# An antibody Fv against a Rhodococcus DUF4288 protein

The surface this antibody Fv covers on its target, a DUF4288 domain-containing protein from Rhodococcus, consists of a helix, the loops at either end and a neighbouring stretch of strand. Small nonpolar patches lie among charged side chains, most of them acidic. All structures here are computed rather than measured, and every statement about binding is a prediction drawn from scoring a modelled interface.

Target sequence: MTQHPTRDQPYFGIAIFELGKNDGVGCFYREDCYLIWAGDPAEAQSKFERKAGEQEYPLGAIDDQSYVKLAHLVDLAPVSDAVHTGTADLYSRHFSNIAAYRTFETLLGGDSIL

Starting design: VH: QVQLKQSDAELVKPGASVKISCKASGYNFPKYITHWVKQKPEQGLDWIGYIFPKFDEIKYNEKFKDKVTLTADKSSSTASMHLNSLTSEDSAVYFCKRGYGKLPYWGQGTTLTVSS VL: DILMTQSHKFMSTSVGDRVSITCKASQDIEKDLAWYQQKPGRSPKVLIYSASRRHTGVPDRFTGSGSGTDFTLTISNVQSEDLTDYFCQQEYDVQLTFGVGTKLELK

Backbone model:
């Protein structure tokens, strides 16, 4: 049992990782989304950074050919909706170019550079 | 590149006030916690407090709460520490610091000398 | 508050030797510990994070070990540039606390 407050609140975190290999070919990127329970924003940030850092491993840690490196901590935001009540609005962001999004998003028929 | 650039060394008299600044660049300053740390010669490091601009959150080490005021200016990406009622005990190097673990970034330090 | 204790303020060694610097936490902090090197007049430089993970560009002669409350920084094949200050920092709590440091000196 931790000493943290029992009234933890949910936060939504987004991180980007670089996934590479030692064969000189380019790398891929992975976007992770985390649900983080914490008593305040600073605790949430600390947990977010730790969780993201735990995903990393350097060249040679698992095998000689691959690594995972944290590229960006994109965002951390509170989840205002009650997560346990059926549906919840976890995260929202605004942008202005739907065509660019469709090109990026393979699930909408965009580029399959995966 | 992530960088924290602190204001220049200060030489001040007892009883005065001083502002030490920390200018962030290379990242989205409001989305990160900025810590302040005091280091006296031949002594360990003392955590002063933090400011988290995105959430308007500030926390002080109880030891410093009556000495220090932390502020941040989001438009200039600058964190500032105001020290009041200076005494010789406030003479130290002060650091700003961002992040934890793998991604810690430290300012270069600001030397404060309170001459008696 | 989480107290970080380094039992030796000074340690003497010779170039080429192996030295171990210890740090003890007042409570279980899992592996949430960093080791720093600090040269006079300079900012702290992280060597080890998450107790045992070497930061980018840190020589292989620096290794970290331990978990829970007992942590060790080991320097193998000590070089003259390693004769400086080392301190630990817990990463478990956002209220940062630091060991008082260990100065590594020439025997």
């Amino acid at each position: 049992m931790t000493q943290h407050p029992t009234r933890d609140q949910p936060y939504f975190g987004i991180a980007i990782f670089e996934l590479g290999k030692n064969d000189g070919v380019g790398c891929f990127y992975r976007e992770d989304c985390y649900l983080i329970w914490a008593g305040d924003p600073a605790e949430a940030q600390s947990k977010f950074e730790r969780k993201a850092g735990e995903q990393e491993y350097p060249l040679g840690a698992i095998d000689d050919q691959s690594y995972v490196k944290l590229a960006h901590l994109v965002d951390l935001a509170p989840v205002s909706d009650a997560v346990h009540t059926g549906t919840a609005d976890l995260y929202s962001r605004h942008f202005s170019n739907i065509a660019a999004y469709r090109t990026f998003e393979t699930l909408l028929g965009g580029d399959s550079i995966l | 590149q992530v960088q924290l650039k602190q204001s220049d060394a200060e030489l001040v008299k007892p009883g005065a006030s001083v502002k030490i600044s920390c200018k962030a660049s290379g990242y989205n300053f409001p989305k990160y916690i900025t810590h302040w740390v005091k280091q006296k010669p031949e002594q360990g490091l003392d955590w002063i407090g933090y400011i988290f601009p995105k959430f308007d959150e500030i926390k002080y080490n109880e030891k410093f709460k009556d000495k220090v005021t932390l502020t941040a200016d989001k438009s200039s990406s600058t964190a500032s520490m105001h020290l009041n009622s200076l005494t010789s005990e406030d003479s130290a190097v002060y650091f700003c610091k961002r992040g934890y673990g793998k991604l810690p970034y430290w300012g270069q330090g600001t030397t404060l000398t309170v001459s008696s | 508050d989480i107290l970080m204790t380094q039992s030796h303020k000074f340690m003497s060694t010779s170039v080429g030797d192996r030295v171990s610097i210890t740090c003890k936490a007042s409570q279980d902090i899992e592996k949430d510990l960093a080791w720093y090197q600090q040269k006079p007049g300079r900012s702290p430089k992280v060597l080890i994070y998450s107790a045992s993970r070497r930061h980018t560009g840190v020589p292989d002669r620096f290794t970290g070990s331990g978990s829970g409350t007992d942590f060790t920084l080991t320097i193998s094949n000590v070089q003259s540039e390693d004769l400086t200050d080392y301190f630990c920092q817990q990463e478990y709590d956002v209220q940062l606390t630091f060991g008082v440091g260990t100065k590594l000196e020439l025997k």

Numbering is sequential along each chain and follows no antibody scheme. Binder residues carry the label VH or VL.

In the starting model, VH Ile33, VH Tyr50, VH Phe52 and VH Phe55 gather around target Pro41 and Ala42, where the helix begins. VH Tyr100 lies against its middle, and VL Arg53 reaches its far end. Salt bridges join VH Lys31 and VH Lys54 to target Asp75, and VL Asp32 to target Arg50. This design is the first running best, and each trial modifies whichever design holds that place.

## Trial 1: VH Tyr50Asn and VH Tyr100Gly

With VH Tyr50Asn and VH Tyr100Gly, predicted binding is reduced. In the running best, VH Tyr50 in CDR-H2 rests on target Ala42, while VH Tyr100 in CDR-H3 lies against target Ser46 and Glu49 and hydrogen-bonds to the latter through its backbone. The variant cannot be placed reliably, so its contacts are unknown. Removing both rings plausibly leaves too little surface against the helix.

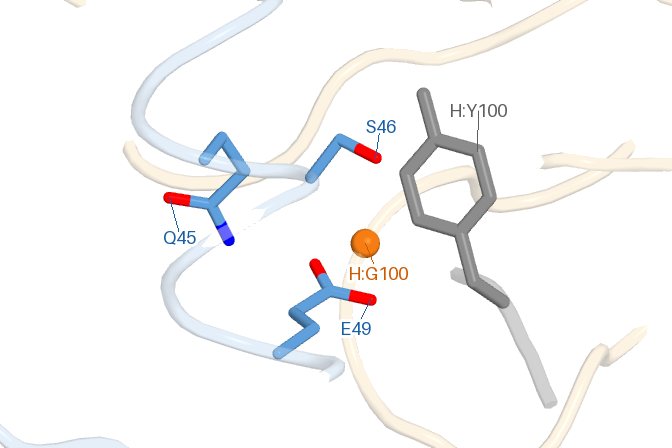
VH Tyr100Gly overlaid on the earlier pose near target Gln45, Ser46 and Glu49, with the old side chain gray, the new residue orange and the target blue. These views use one predicted model apiece and draw its polar contacts as dashes; some don't hold up in repeat predictions, and the text doesn't count them.

## Trial 2: VH Phe52Ala, VL Tyr49Leu and VL Val94Ile

VH Phe52Ala, VL Tyr49Leu and VL Val94Ile together come out behind in the prediction. VH Phe52 in CDR-H2 covers target Pro41, Ala42 and Gln45. The framework residue VL Tyr49 only grazes target Glu56, and VL Val94 in CDR-L3 meets target Ala42. No trustworthy arrangement emerges for the variant. Alanine cannot fill the space of a phenyl ring, but the VL substitutions may also contribute.

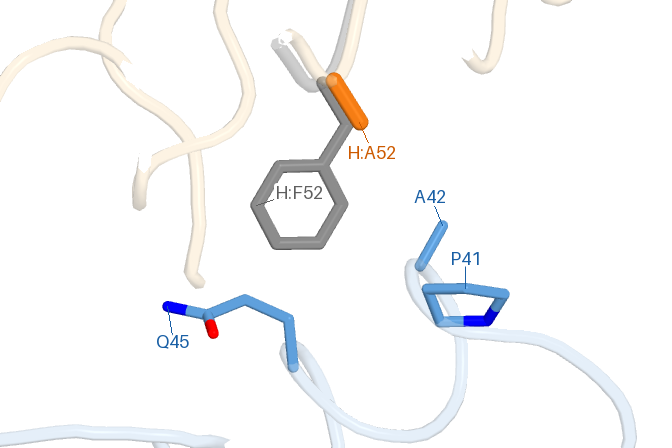
VH Phe52Ala overlaid on the earlier pose, beside target Pro41, Ala42 and Gln45.

## Trial 3: VH Phe52Ser and VH Phe55Gly

Pairing VH Phe52Ser with VH Phe55Gly is predicted to be harmful. Both CDR-H2 rings touch target Pro41, and VH Phe55 also reaches target Pro78 on the strand. Aromatic faces suit proline's nonpolar ring, and serine and glycine probably cannot replace them, although the variant's position is too uncertain to show this. The starting design remains the running best.

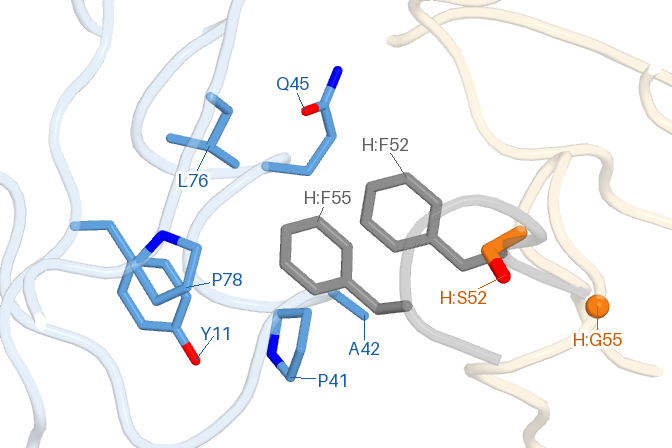
VH Phe52Ser and VH Phe55Gly overlaid on the earlier pose, with target Pro41, Ala42, Gln45 and Pro78.

## Trial 4: VH Tyr32Trp and VH Lys102Pro

After VH Tyr32Trp and VH Lys102Pro, predicted binding is greatly improved, and both substitutions enter the running best. In CDR-H1, VH Tyr32 touches target Leu73 and hydrogen-bonds to its backbone. Tryptophan gives up that bond but spans target Leu73 and Glu49. In CDR-H3, proline trades the lysine's salt bridge with target Glu56 for packing against target Glu49. VL Val94 also gains contact with target Glu43.

A broader ring and a stiffer loop may fit the helix well enough to outweigh the lost polar bonds, since exposed salt bridges often contribute little. The trial does not separate the two substitutions.

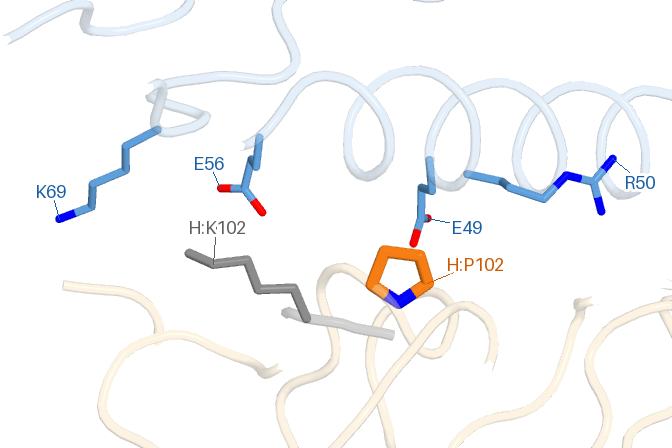
VH Lys102Pro with target Glu49, Arg50, Glu56 and Lys69.

## Trial 5: VH Glu57Gln and VL Glu30Asp

VH Glu57Gln and VL Glu30Asp leave predicted binding essentially unchanged, so the running best stays as it is. VH Glu57 in CDR-H2 touches target Pro41 and sits near the like charge of target Asp40. Glutamine removes that repulsion and hydrogen-bonds to the backbone of target Ala42, but loses the proline contact, so the effects may cancel. VL position 30, in CDR-L1, makes no lasting contact with either side chain in place.

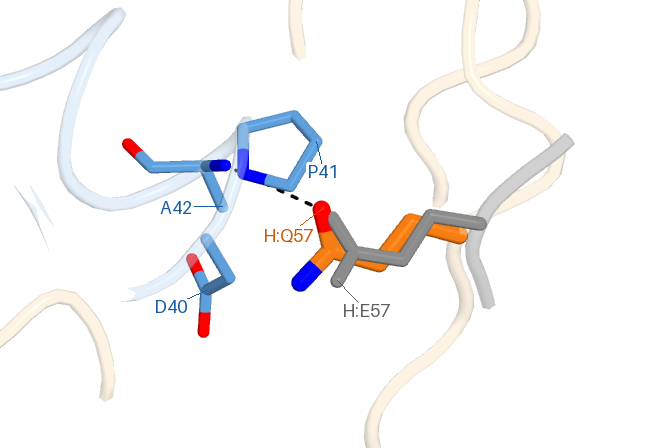
VH Glu57Gln beside target Asp40, Pro41 and Ala42.

## Trial 6: VH Phe52Ser and VL Ser50Asn

With VH Phe52Ser and VL Ser50Asn, predicted affinity is much lower. VL Ser50 in CDR-L2 only brushes target Arg50, whereas VH Phe52 covers target Pro41, Ala42 and Gln45. The model finds no dependable placement for the variant. The result fits a need for bulk at VH position 52, though that ring again disappears alongside another change.

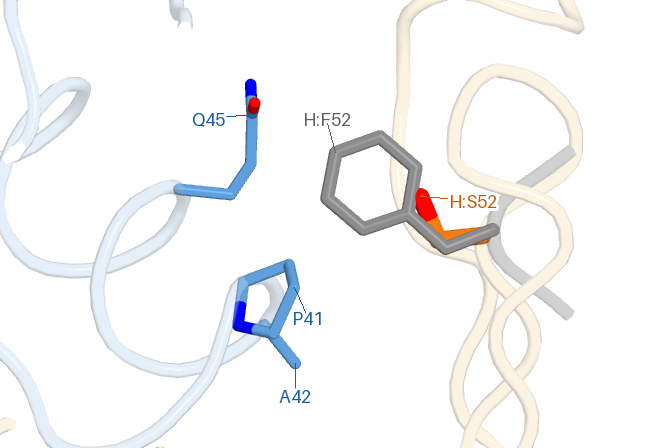
VH Phe52Ser with target Pro41, Ala42 and Gln45.

## Trial 7: VH Phe55Ile and VL Ser50Val

The variant carrying VH Phe55Ile and VL Ser50Val is far inferior by the score. Isoleucine is still hydrophobic, but its branched shape may fit target Pro41 and Pro78 less well than a flat ring. Valine also replaces a small polar group at the edge of target Arg50. Both explanations are tentative because the new complex is poorly defined.

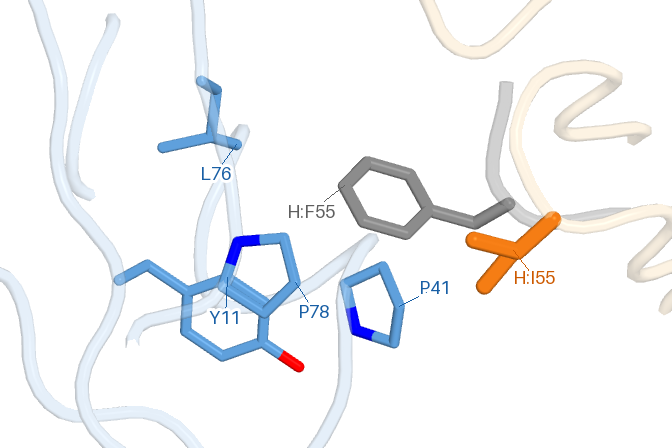
VH Phe55Ile overlaid on the earlier pose, among target Tyr11, Pro41, Leu76 and Pro78.

## Trial 8: VH Tyr100Lys and VL Arg53Tyr

VH Tyr100Lys with VL Arg53Tyr comes out far behind in the prediction. The first removes the ring lying on target Ser46 and Glu49. The second removes a CDR-L2 arginine that hydrogen-bonds to the backbone of target Gly53, Glu54 and Glu56. Arginine suits the exposed carbonyls at the end of a helix, and tyrosine is unlikely to reproduce that network. No reliable structure shows which loss matters more.

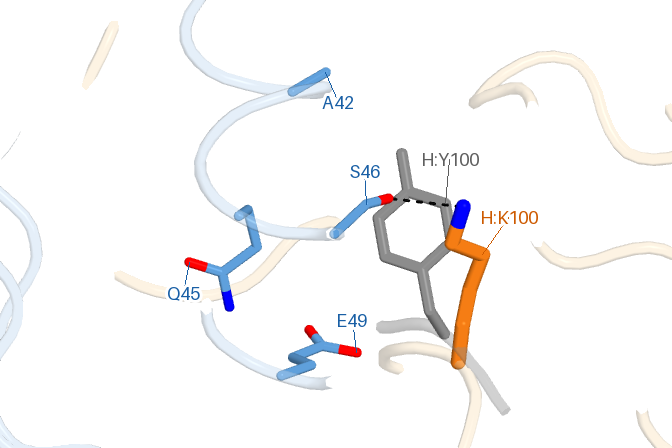
VH Tyr100Lys with target Ala42, Gln45, Ser46 and Glu49.

## Trial 9: VH Phe55Trp and VL Tyr92Ser

Introducing VH Phe55Trp and VL Tyr92Ser reduces predicted binding. Tryptophan keeps the contacts with target Pro41 and Pro78 and adds target Tyr11. VL position 92, in CDR-L3, shifts from skimming the target's N-terminus to skimming target Arg50, which gains a hydrogen bond from the backbone of VL Glu91. However, VH Pro102 loses target Glu49, and VL Val94 loses target Glu43. The local gains may come at the expense of fit elsewhere.

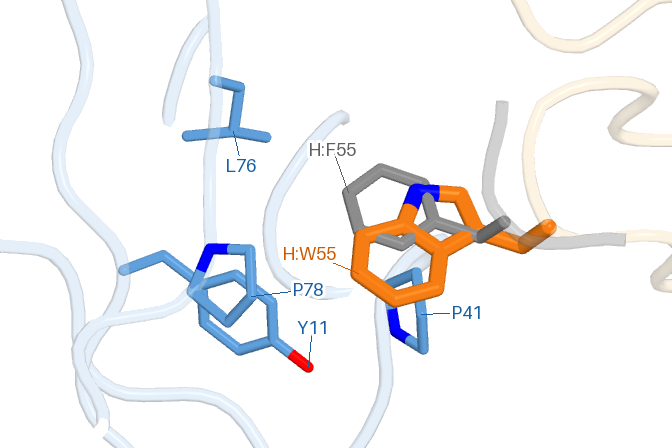
VH Phe55Trp among target Tyr11, Pro41, Leu76 and Pro78.

## Trial 10: VH Phe55Tyr and VL Tyr92Glu

For VH Phe55Tyr with VL Tyr92Glu, predicted affinity is lower. The new tyrosine keeps target Pro41 and hydrogen-bonds to the backbone of target Leu76, but no longer covers target Pro78. VL Glu92 lightly touches target Arg50, and the backbone of VL Glu91 again bonds to that arginine. VH Pro102 again loses target Glu49. The added hydrogen bonds apparently do not repay the lost packing.

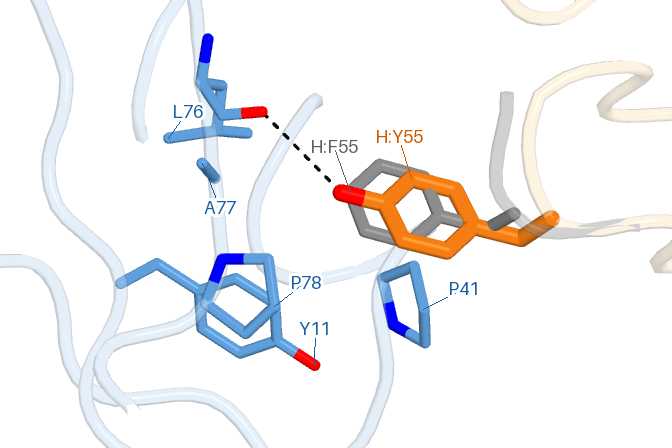
VH Phe55Tyr with target Pro41, Leu76, Ala77 and Pro78.

## Trial 11: VH Glu57Gln and VH Leu103Phe

Together, VH Glu57Gln and VH Leu103Phe come out ahead in the prediction and are carried forward. VH Leu103 in CDR-H3 touches target Glu49, Leu70 and Leu73. Phenylalanine gives up the last of these but extends along the helix to target Ala52, Gly53 and the loop residue Glu56. VH Gln57 stays against target Pro41 without placing a negative charge near target Asp40.

The neutral result in trial 5, which includes the same glutamine, hints that the new ring matters, but VH Leu103Phe is not tested alone.

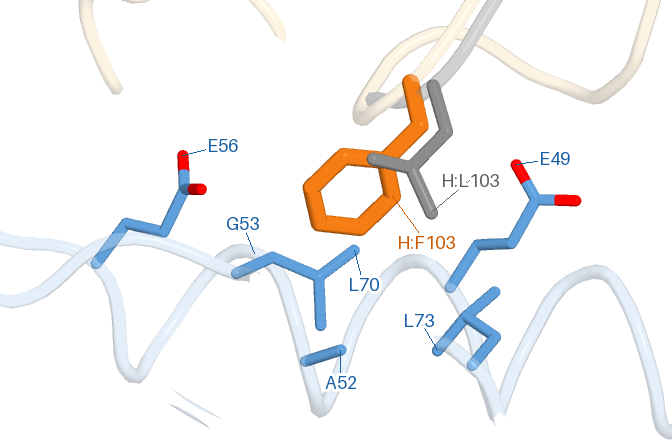
VH Leu103Phe with target Glu49, Ala52, Gly53, Glu56, Leu70 and Leu73.

## Trial 12: VH Phe55Tyr, VH Gln57Glu and VL Arg53Lys

The combination of VH Phe55Tyr, VH Gln57Glu and VL Arg53Lys is predicted to be very harmful. It alters both VH residues beside target Pro41 and restores an acid near target Asp40. Lysine keeps the charge of VL Arg53 but lacks the broad guanidinium group suited to bonding with the target backbone at Gly53, Glu54 and Glu56. Any of these could contribute, and the variant's contacts remain unresolved.

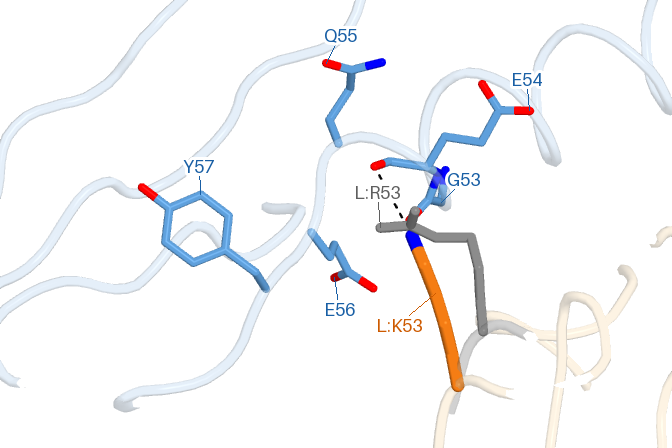
VL Arg53Lys beside target Gly53, Glu54, Gln55, Glu56 and Tyr57.

## Trial 13: VH Pro102Lys, VH Phe103Asn and VL Arg53Lys

VH Pro102Lys, VH Phe103Asn and VL Arg53Lys give a design that is inferior by the score. VH Lys102 recovers the salt bridge to target Glu56 in place of packing on target Glu49, and new hydrogen bonds form elsewhere to target Ser46 and Arg50. But VH Asn103 keeps none of the ring's contacts, VL Lys53 merely grazes target Gly53, and VL Tyr49 loses its hold on that glycine. A looser fit at the end of the helix probably outweighs the polar gains.

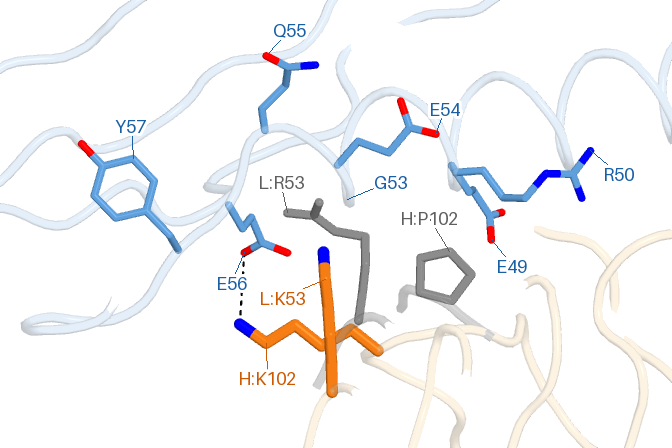
VL Arg53Lys and VH Pro102Lys with target Glu49, Gly53, Glu54 and Glu56.

## Trial 14: VH Lys31His, VH Tyr50Glu and VL Tyr92Glu

With VH Lys31His, VH Tyr50Glu and VL Tyr92Glu, predicted binding is improved, and all three join the running best. Their own contacts do not explain why. VH His31 in CDR-H1 gives up the lysine's salt bridge to target Asp75 and its bond to the backbone of target Val74. VH Glu50 scarcely reaches target Ala42, where the tyrosine rested, and VL position 92 trades a faint contact with target Thr2 for one with target Arg50.

The gains appear elsewhere. VH Phe52 reaches target Leu76, while target Asp40 gains a hydrogen bond from VH Gln57 and a salt bridge from VH Lys59. CDR-H2 may be settling more closely, though no single substitution can be credited.

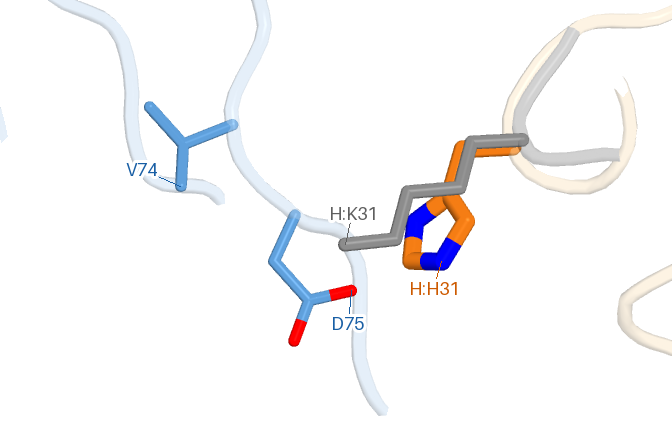
VH Lys31His beside target Val74 and Asp75.

## Trial 15: VH Phe55Ile, VL Tyr49Ser and VL Glu92Gln

After VH Phe55Ile, VL Tyr49Ser and VL Glu92Gln, predicted affinity is far lower. In the running best, VH Phe55 covers target Pro41, Leu76 and Pro78, and VL Tyr49 lies on target Gly53 and bonds to its backbone. VL Glu92 has only a glancing contact with target Arg50. Losing a ring at each end of the helix is a plausible cause, but the variant yields no convincing complex to inspect.

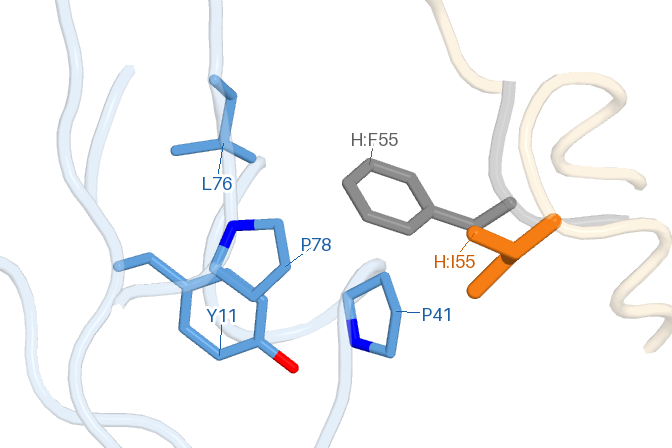
VH Phe55Ile overlaid on the earlier pose, with target Tyr11, Pro41, Leu76 and Pro78.

## Trial 16: VH Ile33Thr and VL His55Phe

VH Ile33Thr and VL His55Phe sharply reduce predicted binding. VH Ile33 in CDR-H1 sits against target Ala42 and Gln45. Threonine keeps the latter and hydrogen-bonds to target Glu49, but leaves the alanine. Meanwhile, VH Tyr100 stops packing against target Glu49, and VL Tyr49 loses its bond to target Gly53. Trading nonpolar fit for hydrogen bonds may be costly here. VL position 55, in CDR-L2, has no persistent target contact before or after, though it could act indirectly.

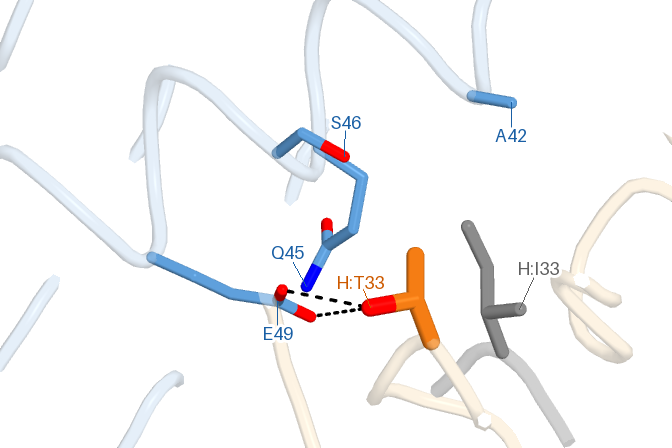
VH Ile33Thr with target Ala42, Gln45, Ser46 and Glu49.

## Trial 17: VH Pro104Ser and VL Glu30Asp

VH Pro104Ser with VL Glu30Asp is predicted to be harmless but brings no clear gain, and neither is kept. These CDR-H3 and CDR-L1 positions do not steadily engage the target in either design. VH Tyr100 loses contact with target Gln45, and VH Pro102 with target Glu49. That second loss also occurs in trials 9 and 10, so it probably cannot explain those results by itself.

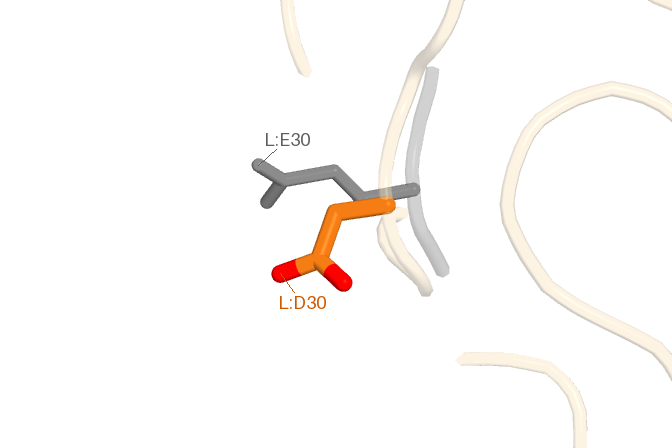
VL Glu30Asp, with no target residue near enough to be drawn.

## Trial 18: VH Lys59Pro and VH Gly99Ala

The design with VH Lys59Pro and VH Gly99Ala comes out far behind in the prediction. VH Lys59 in CDR-H2 pairs with target Asp40 and touches target Ala42, and proline removes its charge while restricting the backbone. VH Gly99 in CDR-H3 only just meets target Glu49, yet an added methyl group could crowd or reshape the loop. Without a credible placement of the variant, these effects cannot be distinguished.

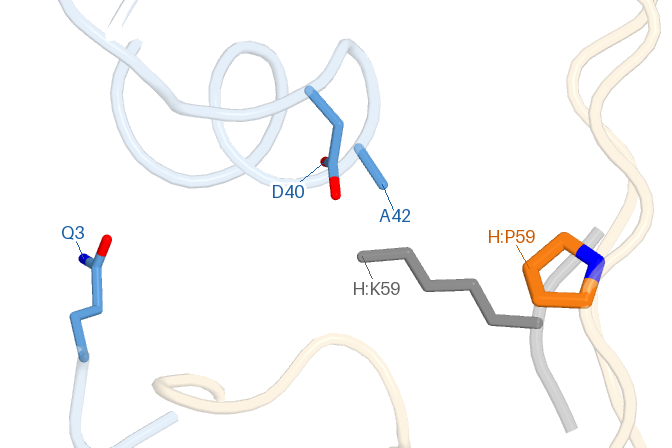
VH Lys59Pro with target Gln3, Asp40 and Ala42.

## The final design

The overall best is the design from trial 14. It carries VH Lys31His, VH Tyr32Trp, VH Tyr50Glu, VH Glu57Gln, VH Lys102Pro, VH Leu103Phe and VL Tyr92Glu. Its predicted binding is greatly improved over the start, and its interface is modelled with moderate confidence.

Final sequence: VH: QVQLKQSDAELVKPGASVKISCKASGYNFPHWITHWVKQKPEQGLDWIGEIFPKFDQIKYNEKFKDKVTLTADKSSSTASMHLNSLTSEDSAVYFCKRGYGPFPYWGQGTTLTVSS VL: DILMTQSHKFMSTSVGDRVSITCKASQDIEKDLAWYQQKPGRSPKVLIYSASRRHTGVPDRFTGSGSGTDFTLTISNVQSEDLTDYFCQQEEDVQLTFGVGTKLELK

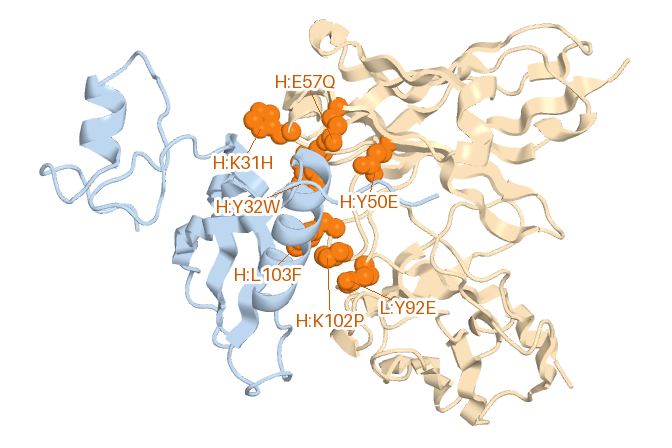
The whole final complex, with the target pale blue, the binder pale orange and the side chains that differ from the start as orange spheres.

## What this target wants from a binder

Despite the target's many acids, the predictions favor close packing by rings and nonpolar side chains. Near target Pro41, Leu76 and Pro78, they favor phenylalanine at VH positions 52 and 55, with VH Ile33 against target Ala42 and Gln45. Around target Glu49, they favor the cluster of VH Trp32, VH Tyr100, VH Pro102 and VH Phe103.

Polar groups are favored where they have definite partners. Neutral VH Gln57 and positive VH Lys59 meet target Asp40, while VL Tyr49 and VL Arg53 hold the backbone at the far end of the helix. The salt bridges from VH Lys54 to target Asp75 and from VL Asp32 to target Arg50 persist, though no trial tests them. VL position 30 and VH position 104 appear to tolerate the changes tried.

The predictions argue against shrinking the contacting aromatics, replacing VH Phe55 even with another ring, exchanging VL Arg53 for lysine or tyrosine, and sacrificing packing for an extra hydrogen bond or salt bridge. Because every trial combines substitutions, these preferences are best supported where the same pattern recurs with different partners.